# Swapping side chains on a minibinder for a Marinobacter protein

The target is the flagellar hook-length control protein-like C-terminal domain-containing protein from an unclassified Marinobacter.

Target sequence: MPAENRVLDLSSDEVALMGRLGIAEARIREILAAEVDSTSEPKSEAPSPHPSGLSATEREILRRGGARGLDEPPAVHRRRQRENLEALIQACRALIQTAHDTATVASRLRLSQASVVNQAHQAPPQLSAFELSSGALHFPAWQFTETGTIPHLSDLLTVAGATLPQLVLTRFMVTPHLDLDVGNGRLSPRDWLVRGLNPEPVLEAVRAIVDE

Starting binder sequence: MSINELYQYYLGFSPENGEKDVIYIKYIILQLIKEKEKKDSLLAILLIIKLLKKEYPKEYKKIFNKLEKKVKKKL

The two are predicted to dock like this:
Amino acid sequence: MPAENRVLDLSSDEVALMGRLGIAEARIREILAAEVDSTSEPKSEAPSPHPSGLSATEREILRRGGARGLDEPPAVHRRRQRENLEALIQACRALIQTAHDTATVASRLRLSQASVVNQAHQAPPQLSAFELSSGALHFPAWQFTETGTIPHLSDLLTVAGATLPQLVLTRFMVTPHLDLDVGNGRLSPRDWLVRGLNPEPVLEAVRAIVDE
Amino acid sequence: MSINELYQYYLGFSPENGEKDVIYIKYIILQLIKEKEKKDSLLAILLIIKLLKKEYPKEYKKIFNKLEKKVKKKL
């Protein structure tokens, strides 16, 4: 069989970030391989969820609510699964590529590198970081302004705790949020906090995500 | 964020193979519950929550039960 599986060149750092989401490397490679091998190799496993298992009532509920593709064949669903995974891998890459290393954060905050590392390792942490396979800490960029950290970062990280994956927290912080409306548009949680607005809607949203 | 995007996420990304990160999907659902007002939309969200609940291991059912309660309060 030809080695057509040159799908994405997954780095160990991307695999680790995906692992924090609960996605095993073997599963990633299985999904990425499926569409390339269109010669219909194995069919031994049950497919992913498919609309054929829905009742007529359930299909109508979904259709009325705006769902599309209820009549699409299984191959379309497998392609969509691959596309969603590829988008997630690209999001992991973007997080790694835009994150700051320790030296950059130290320079920005006018701290020693040891102090930056200590702030990431406090309980609760004062900076959010993830560790690359090299052991190096990387710091998602949303935490910083030109001169320091965003307002209320410490409270935010306390509420988020250790269980909130970096990709989820990053996407939440940079995506406009329904409850953060300023009349002419919605702000991301980061932009809301940077403006100095009341942090409680952001903290409550994170609390709801991590819900005890 | 649309109901179709949530439905396509359910279809395209199976959680059975060790997926533990319900927090991402919870975030999407919470956004949709807050945004959608029409009954047809809320019923579709509720159904997708029930479908996701079947796909996740039983230790995650508390999270989906809470999401169901939130949708039902708006219905």

All structures and binding effects described here are computed predictions, and none has been measured.

## N4D and K34E

In binder helix 1, N4 rests on target A67 and R68. In helix 2, K34 touches target L178 and forms a salt bridge with D179. With N4D and K34E, does the binder become less sticky?

No, it is predicted to become far stickier, and this design becomes the parent sequence, on which further swaps are made and judged. D4 adds salt bridges to target R68 and R80, a plausible source of the gain. Yet E34 puts a like charge beside target D179, and this design cannot separate the two effects.

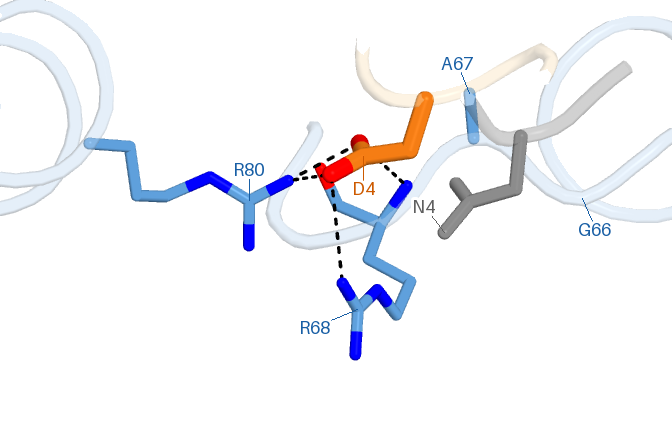
N4D near target A67, R68 and R80, with the old side chain gray, the new one orange and target residues blue. These views use one predicted model apiece and draw its polar contacts as dashes; some don't hold up in repeat predictions, and the text doesn't count them.

## Y10W

Y10, in binder helix 1, only grazes target H50. Would you rate Y10W as positive, negative or null for affinity?

Positive, the prediction says, and W10 joins the parent sequence. The tryptophan lies against target P49 and L54, while binder L11 picks up target H50 and P51. The larger ring probably reaches loop surface that tyrosine misses.

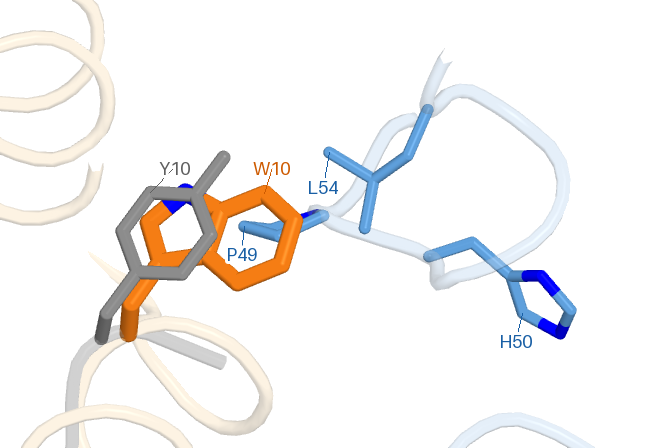
Y10W beside target P49, H50 and L54.

## G12L

G12, in binder helix 1, hydrogen-bonds to target R27 through its backbone. In what direction, if any, does G12L move binding?

Predicted binding stays about level, and the parent sequence stands. L12 reaches target I23 and L85, but binder W10 loses target P49 and binder Q8 loses target R80. The gains and losses may cancel.

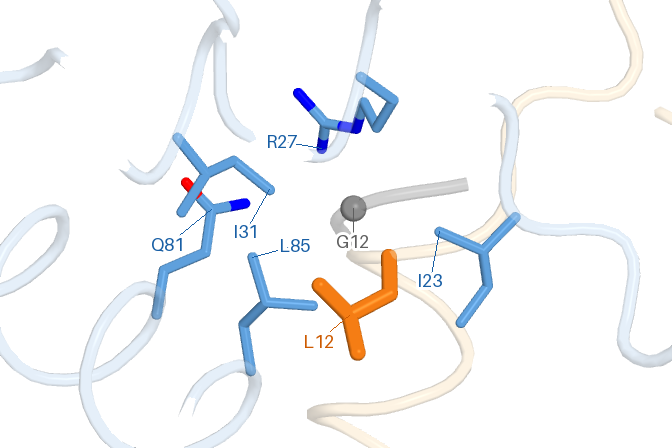
G12L near target I23, R27 and L85, with the old binder laid onto the new pose.

## L11I, Y27Q and E34W

Binder L11 touches target H50, P51 and H77. In helix 2, Y27 covers target V168, R171, F172 and I209, and E34 meets target H177. Suppose I claim that L11I, Y27Q and E34W impair recognition. True?

True, modelled recognition is impaired, and we drop the swaps. Q27 keeps only target V168, and I11 loses target H50. W34 adds target F172 and A205, apparently too little to compensate. Losing the broad tyrosine ring is a reasonable suspect, though it is not isolated.

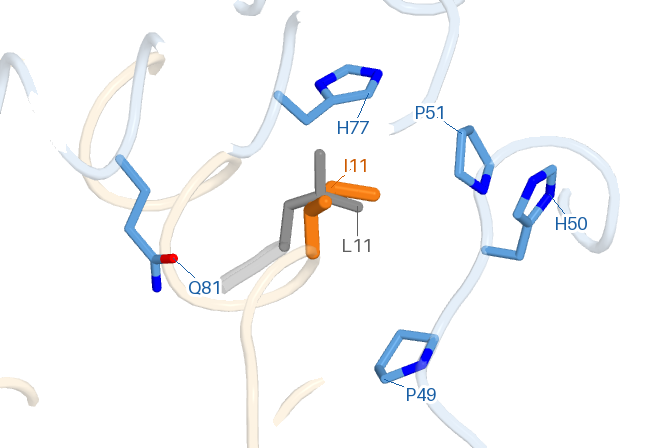
L11I near target H50, P51 and H77.

## E19D, Q31E and D40E

In binder helix 2, E19 has no lasting partner and Q31 brushes target T175. D40, in helix 3, leans on target R64. Can you tell me whether E19D, Q31E and D40E make a weaker binder?

Yes, a weaker one is predicted, so the parent sequence stays. D19 and E31 gain nothing, while E40 forms a salt bridge with target R64. These contacts do not explain the decline.

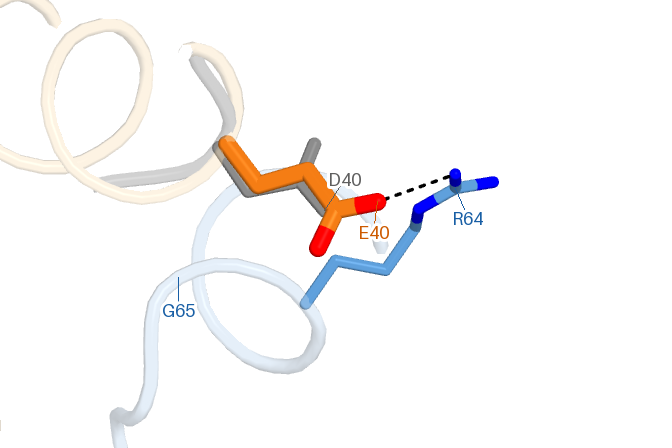
D40E beside target R64 and G65.

## I23V, Y24K and L47R

In binder helix 2, I23 skims target T163, L164, P165 and I209, and Y24 nestles against target L21, L88 and V168. L47, in helix 3, covers target E58, I61 and L62. Which way does binding move with I23V, Y24K and L47R?

Sharply downward in the prediction, and we keep none. V23 finds target F172 and I209, and R47 pairs with target E58 but leaves I61. K24 holds nothing steadily, and the binder shifts. Placing charges on two largely nonpolar patches probably costs more than the salt bridge returns.

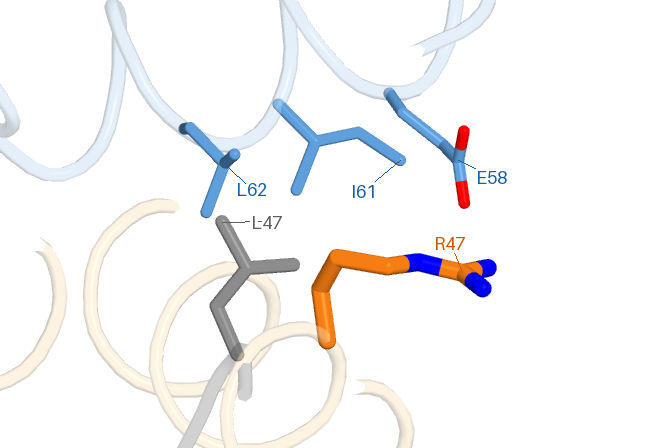
L47R against target E58, I61 and L62.

## I3H, D4Q and D40S

Binder I3 touches target G65, and binder D40 touches target R64. D4 holds target A67 and R68, with a salt bridge to R80. Do I3H, D4Q and D40S make the binder less sticky?

Yes, far less sticky as modelled, and the design is set aside. H3 and S40 hydrogen-bond to the target backbone at G65 and R64, respectively, but Q4 scarcely reaches its old partners. Removing the acid beside two target arginines is a likely contributor.

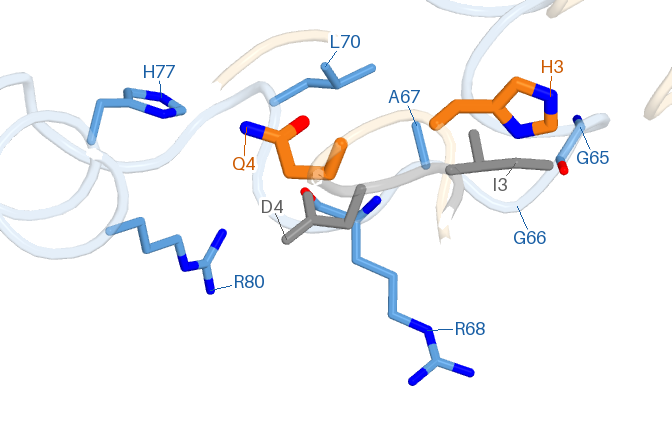
D4Q and I3H near target G65, A67, R68 and R80.

## G12L, L30G and L47I

Binder G12 bonds to target R27, L30 in helix 2 sits on target A208 and I209, and binder L47 covers target E58, I61 and L62. Are G12L, L30G and L47I together positive, negative or null for affinity?

Strongly negative, by prediction, so the parent sequence holds. I47 keeps the same partners, L12 makes only glancing contacts, and G30 loses its hold. Since G12L alone is about neutral, suspicion falls on glycine, which removes packing and can destabilize a helix, although the branched I47 may contribute.

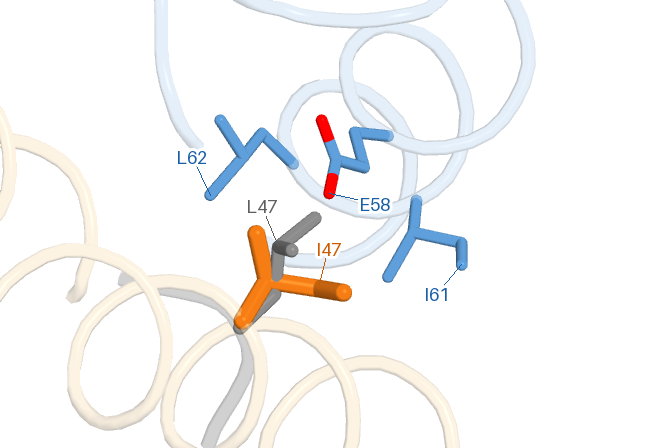
L47I against target E58, I61 and L62.

## E34K

Binder E34 rests on target H177, close to the like charge of D179. Where, if anywhere, does restoring lysine with E34K move binding?

Far downward, the computation says, and E34 stays. K34 regains target L178 and the salt bridge with D179, while binder Y24 loses target L88 and binder K66 loses its hydrogen bond to target E212. This lone swap shows that glutamate is preferred here, although the local charges suggest the opposite.

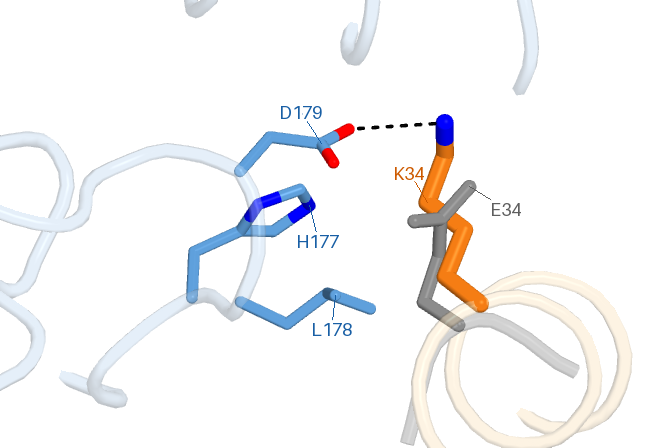
E34K beside target H177, L178 and D179.

## Y24E

Binder Y24 lies against target L21, L88 and V168. Is it true that Y24E impairs recognition?

True, and the predicted loss is large, so we keep tyrosine. E24 only brushes target R171 and T175, the binder shifts, and D4 loses its salt bridge to target R80. Both lysine and glutamate let go of this nonpolar patch, which suggests that it needs a large, uncharged side chain.

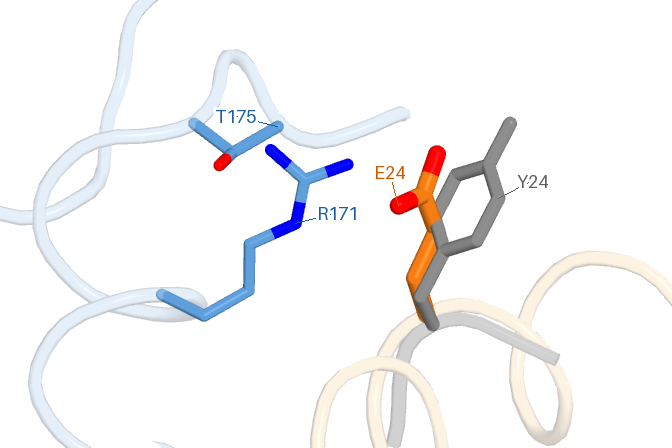
Y24E near target R171 and T175, with the old binder laid onto the new pose.

## L30Y and L51W

Binder L30 meets target A208 and I209, and L51, in helix 3, meets target L54. Do you think L30Y and L51W give a weaker binder?

Yes, a much weaker one is expected, and both leucines stay. Y30 keeps the same partners and W51 adds a hydrogen bond to target E58, but binder W10 loses target P49 and L54. Perhaps two tryptophans crowd each other around L54, though Y30 could share the blame.

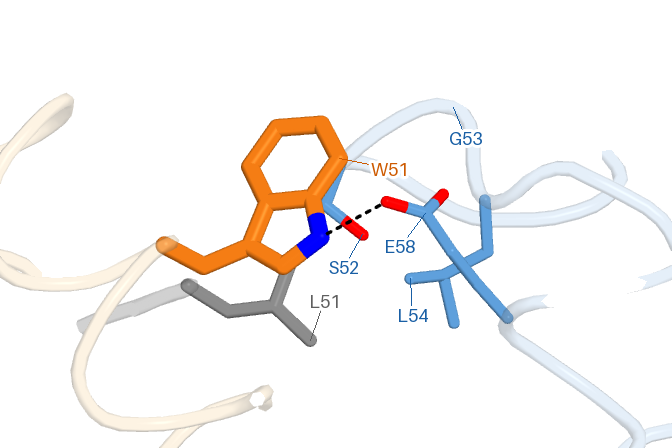
L51W near target L54 and E58.

## E19D and E37Q

Neither E19 in binder helix 2 nor E37 in the following loop touches the target consistently. Which direction does binding take with E19D and E37Q?

Steeply downward, as computed, and neither swap is kept. The new residues also stay clear of the target, and the small changes elsewhere do not explain such a drop. Both designs carrying E19D fare poorly, but neither tests it alone.

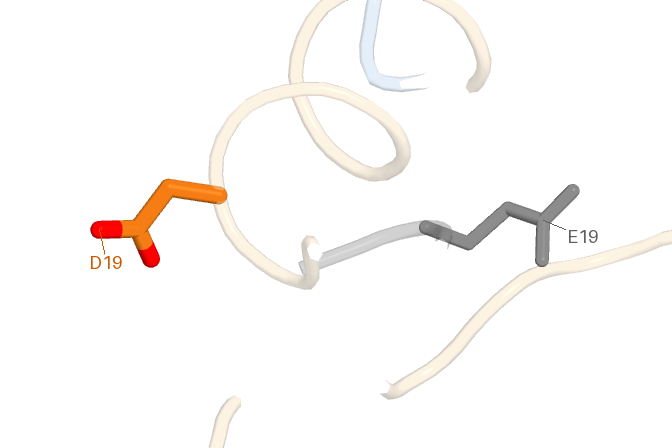
E19D, with the old binder laid onto the new pose and no target residue close enough to draw.

## W10F

Binder W10 spans target P49 and L54. With W10F, does the binder lose stickiness?

Yes, it is predicted to be less sticky, and the parent sequence keeps tryptophan. F10 hardly reaches target P49 and misses L54. As with tyrosine, a single ring seems too short to span this loop.

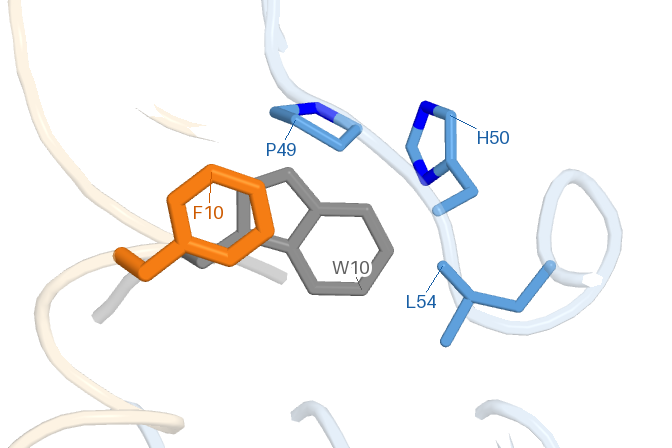
W10F beside target P49, H50 and L54.

## Y7W

Y7, in binder helix 1, sits among target L62, A67 and L70. How would you rate Y7W for affinity: positive, negative or null?

Negative, on the prediction, so Y7 remains. W7 gains target P51 and L54 but gives up A67. Meanwhile binder W10 loses target L54 and binder L11 loses target H50, so the larger ring may be displacing its neighbors.

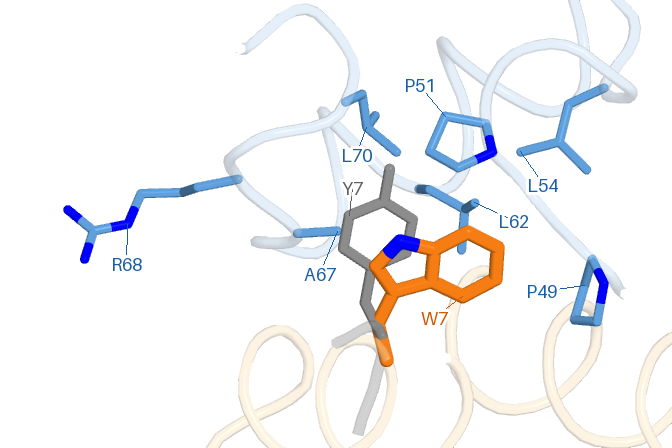
Y7W among target P51, L54, L62, A67 and L70.

## K20L, D21N and L47M

In binder helix 2, K20 grazes target G22 and D21 grazes target L21 and G22. Binder L47 covers target E58, I61 and L62. In what direction, if any, do K20L, D21N and L47M move binding?

Modelled binding stays roughly put, and the parent sequence is unchanged. L20 and N21 make hydrogen bonds to the target backbone from R20 to G22, and M47 keeps leucine's partners. Methionine seems a tolerable nonpolar substitute, and the new bonds may merely replace bonds to water.

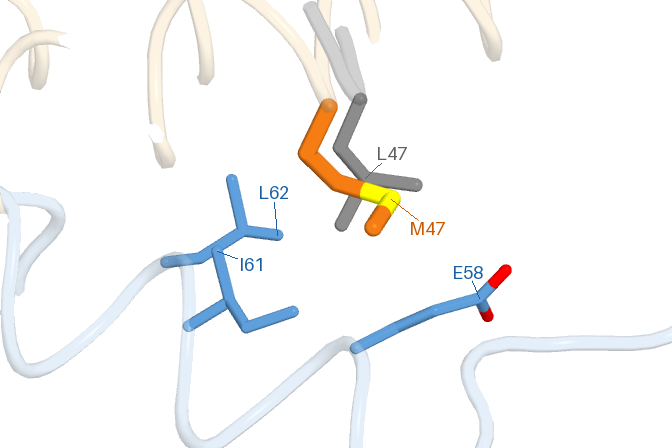
L47M against target E58, I61 and L62.

## I23K

Binder I23 lies just within reach of target T163, L164, P165 and I209. Someone proposes that I23K impairs recognition. True?

True, predicted recognition suffers badly, and isoleucine stays. K23 hydrogen-bonds to target T163 and rests on P165, so the contacts alone look better. One possible cost is drawing a charge out of water into mostly nonpolar surroundings.

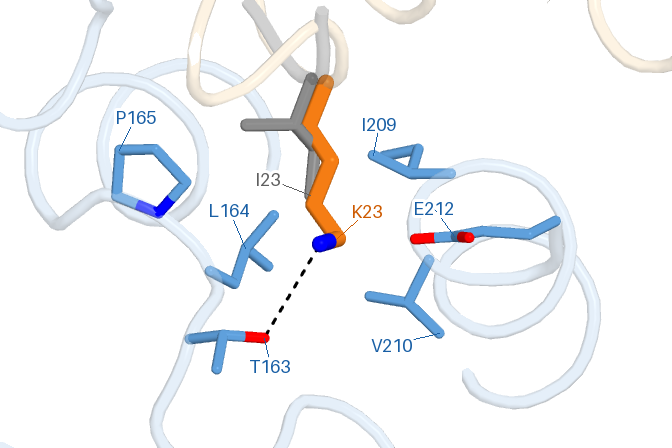
Binder I23K near target T163, P165 and I209.

## E34V, I48W and I63R

Binder E34 touches target H177, I48 in helix 3 touches target L62, and I63 in helix 4 touches target E212. Might E34V, I48W and I63R make this a weaker binder?

Yes, far weaker in the prediction, and all are dropped. Each position keeps that partner, and V34 adds target L178. However, binder Y7 loses target L62, and W10 loses target P49 and L54. The bulk of W48 may disturb helix 1, and losing E34 may also hurt.

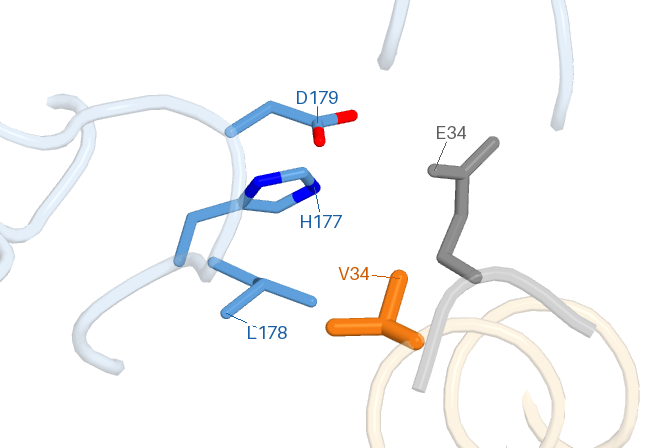
E34V beside target H177, L178 and D179.

## W10Y, G12L and E55D

Binder W10 spans target P49 and L54, G12 bonds to target R27, and E55, in helix 3, touches target P49. Which way does binding move with W10Y, G12L and E55D?

Upward, by prediction, and this design becomes the parent sequence. Y10 and D55 have no lasting target contact. L12 keeps the backbone bond and settles against target R27, N84 and L85, while binder E5 pairs with target R171 and binder Q8 hydrogen-bonds to target N84.

Taken singly, G12L is about neutral and tyrosine trails tryptophan, so the benefit seems to depend on the combination or on E55D. Releasing target P49 may let helix 1 seat its new leucine better.

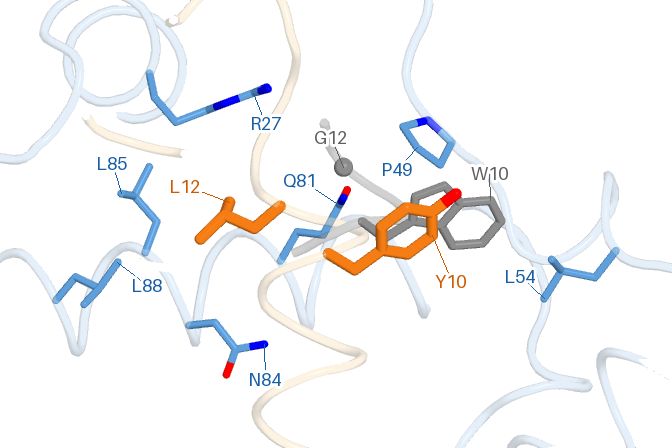
G12L and W10Y near target R27, P49, L54, N84 and L85.

## What this target wants

The best design comes from W10Y, G12L and E55D, and is predicted to bind far better than the start, with a confidently modelled interface. Position 10 is tyrosine again, leaving N4D, G12L, K34E and E55D as the net swaps.

Final binder sequence: MSIDELYQYYLLFSPENGEKDVIYIKYIILQLIEEKEKKDSLLAILLIIKLLKKDYPKEYKKIFNKLEKKVKKKL

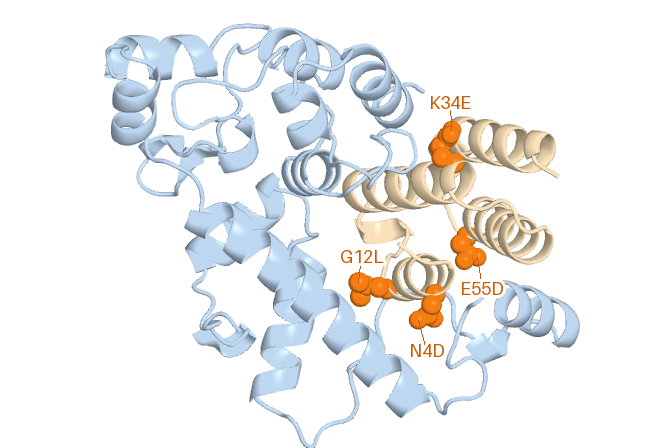
The final complex, with the target pale blue, the binder pale orange and side chains that differ from the start as orange spheres.

In binder helix 1, the predictions favor an acid at position 4, facing target R68 and R80, and tyrosine over tryptophan at 7. Positions 10 and 12 are best chosen together: tryptophan leads at 10 alongside G12, but Y10 with L12 and D55 does better still.

In helix 2, they favor uncharged side chains against the target's nonpolar surface: I23 by target P165, Y24 on target L88 and V168, Y27 on target F172 and I209, and L30 on target A208 and I209. Glutamate beats lysine at 34 despite target D179. In helix 3, they favor medium-sized nonpolar residues at 47, 48 and 51, facing target L54, I61 and L62. The evidence for helix 3 and for positions 4, 27 and 30 comes only from combined swaps.

The predictions discourage charges at 23 and 24 and, less certainly, glycine at 30, arginine at 47 and tryptophan at 48 or 51. A new salt bridge or hydrogen bond is no guarantee of better predicted binding, so check what the rest of the interface gives up to make it.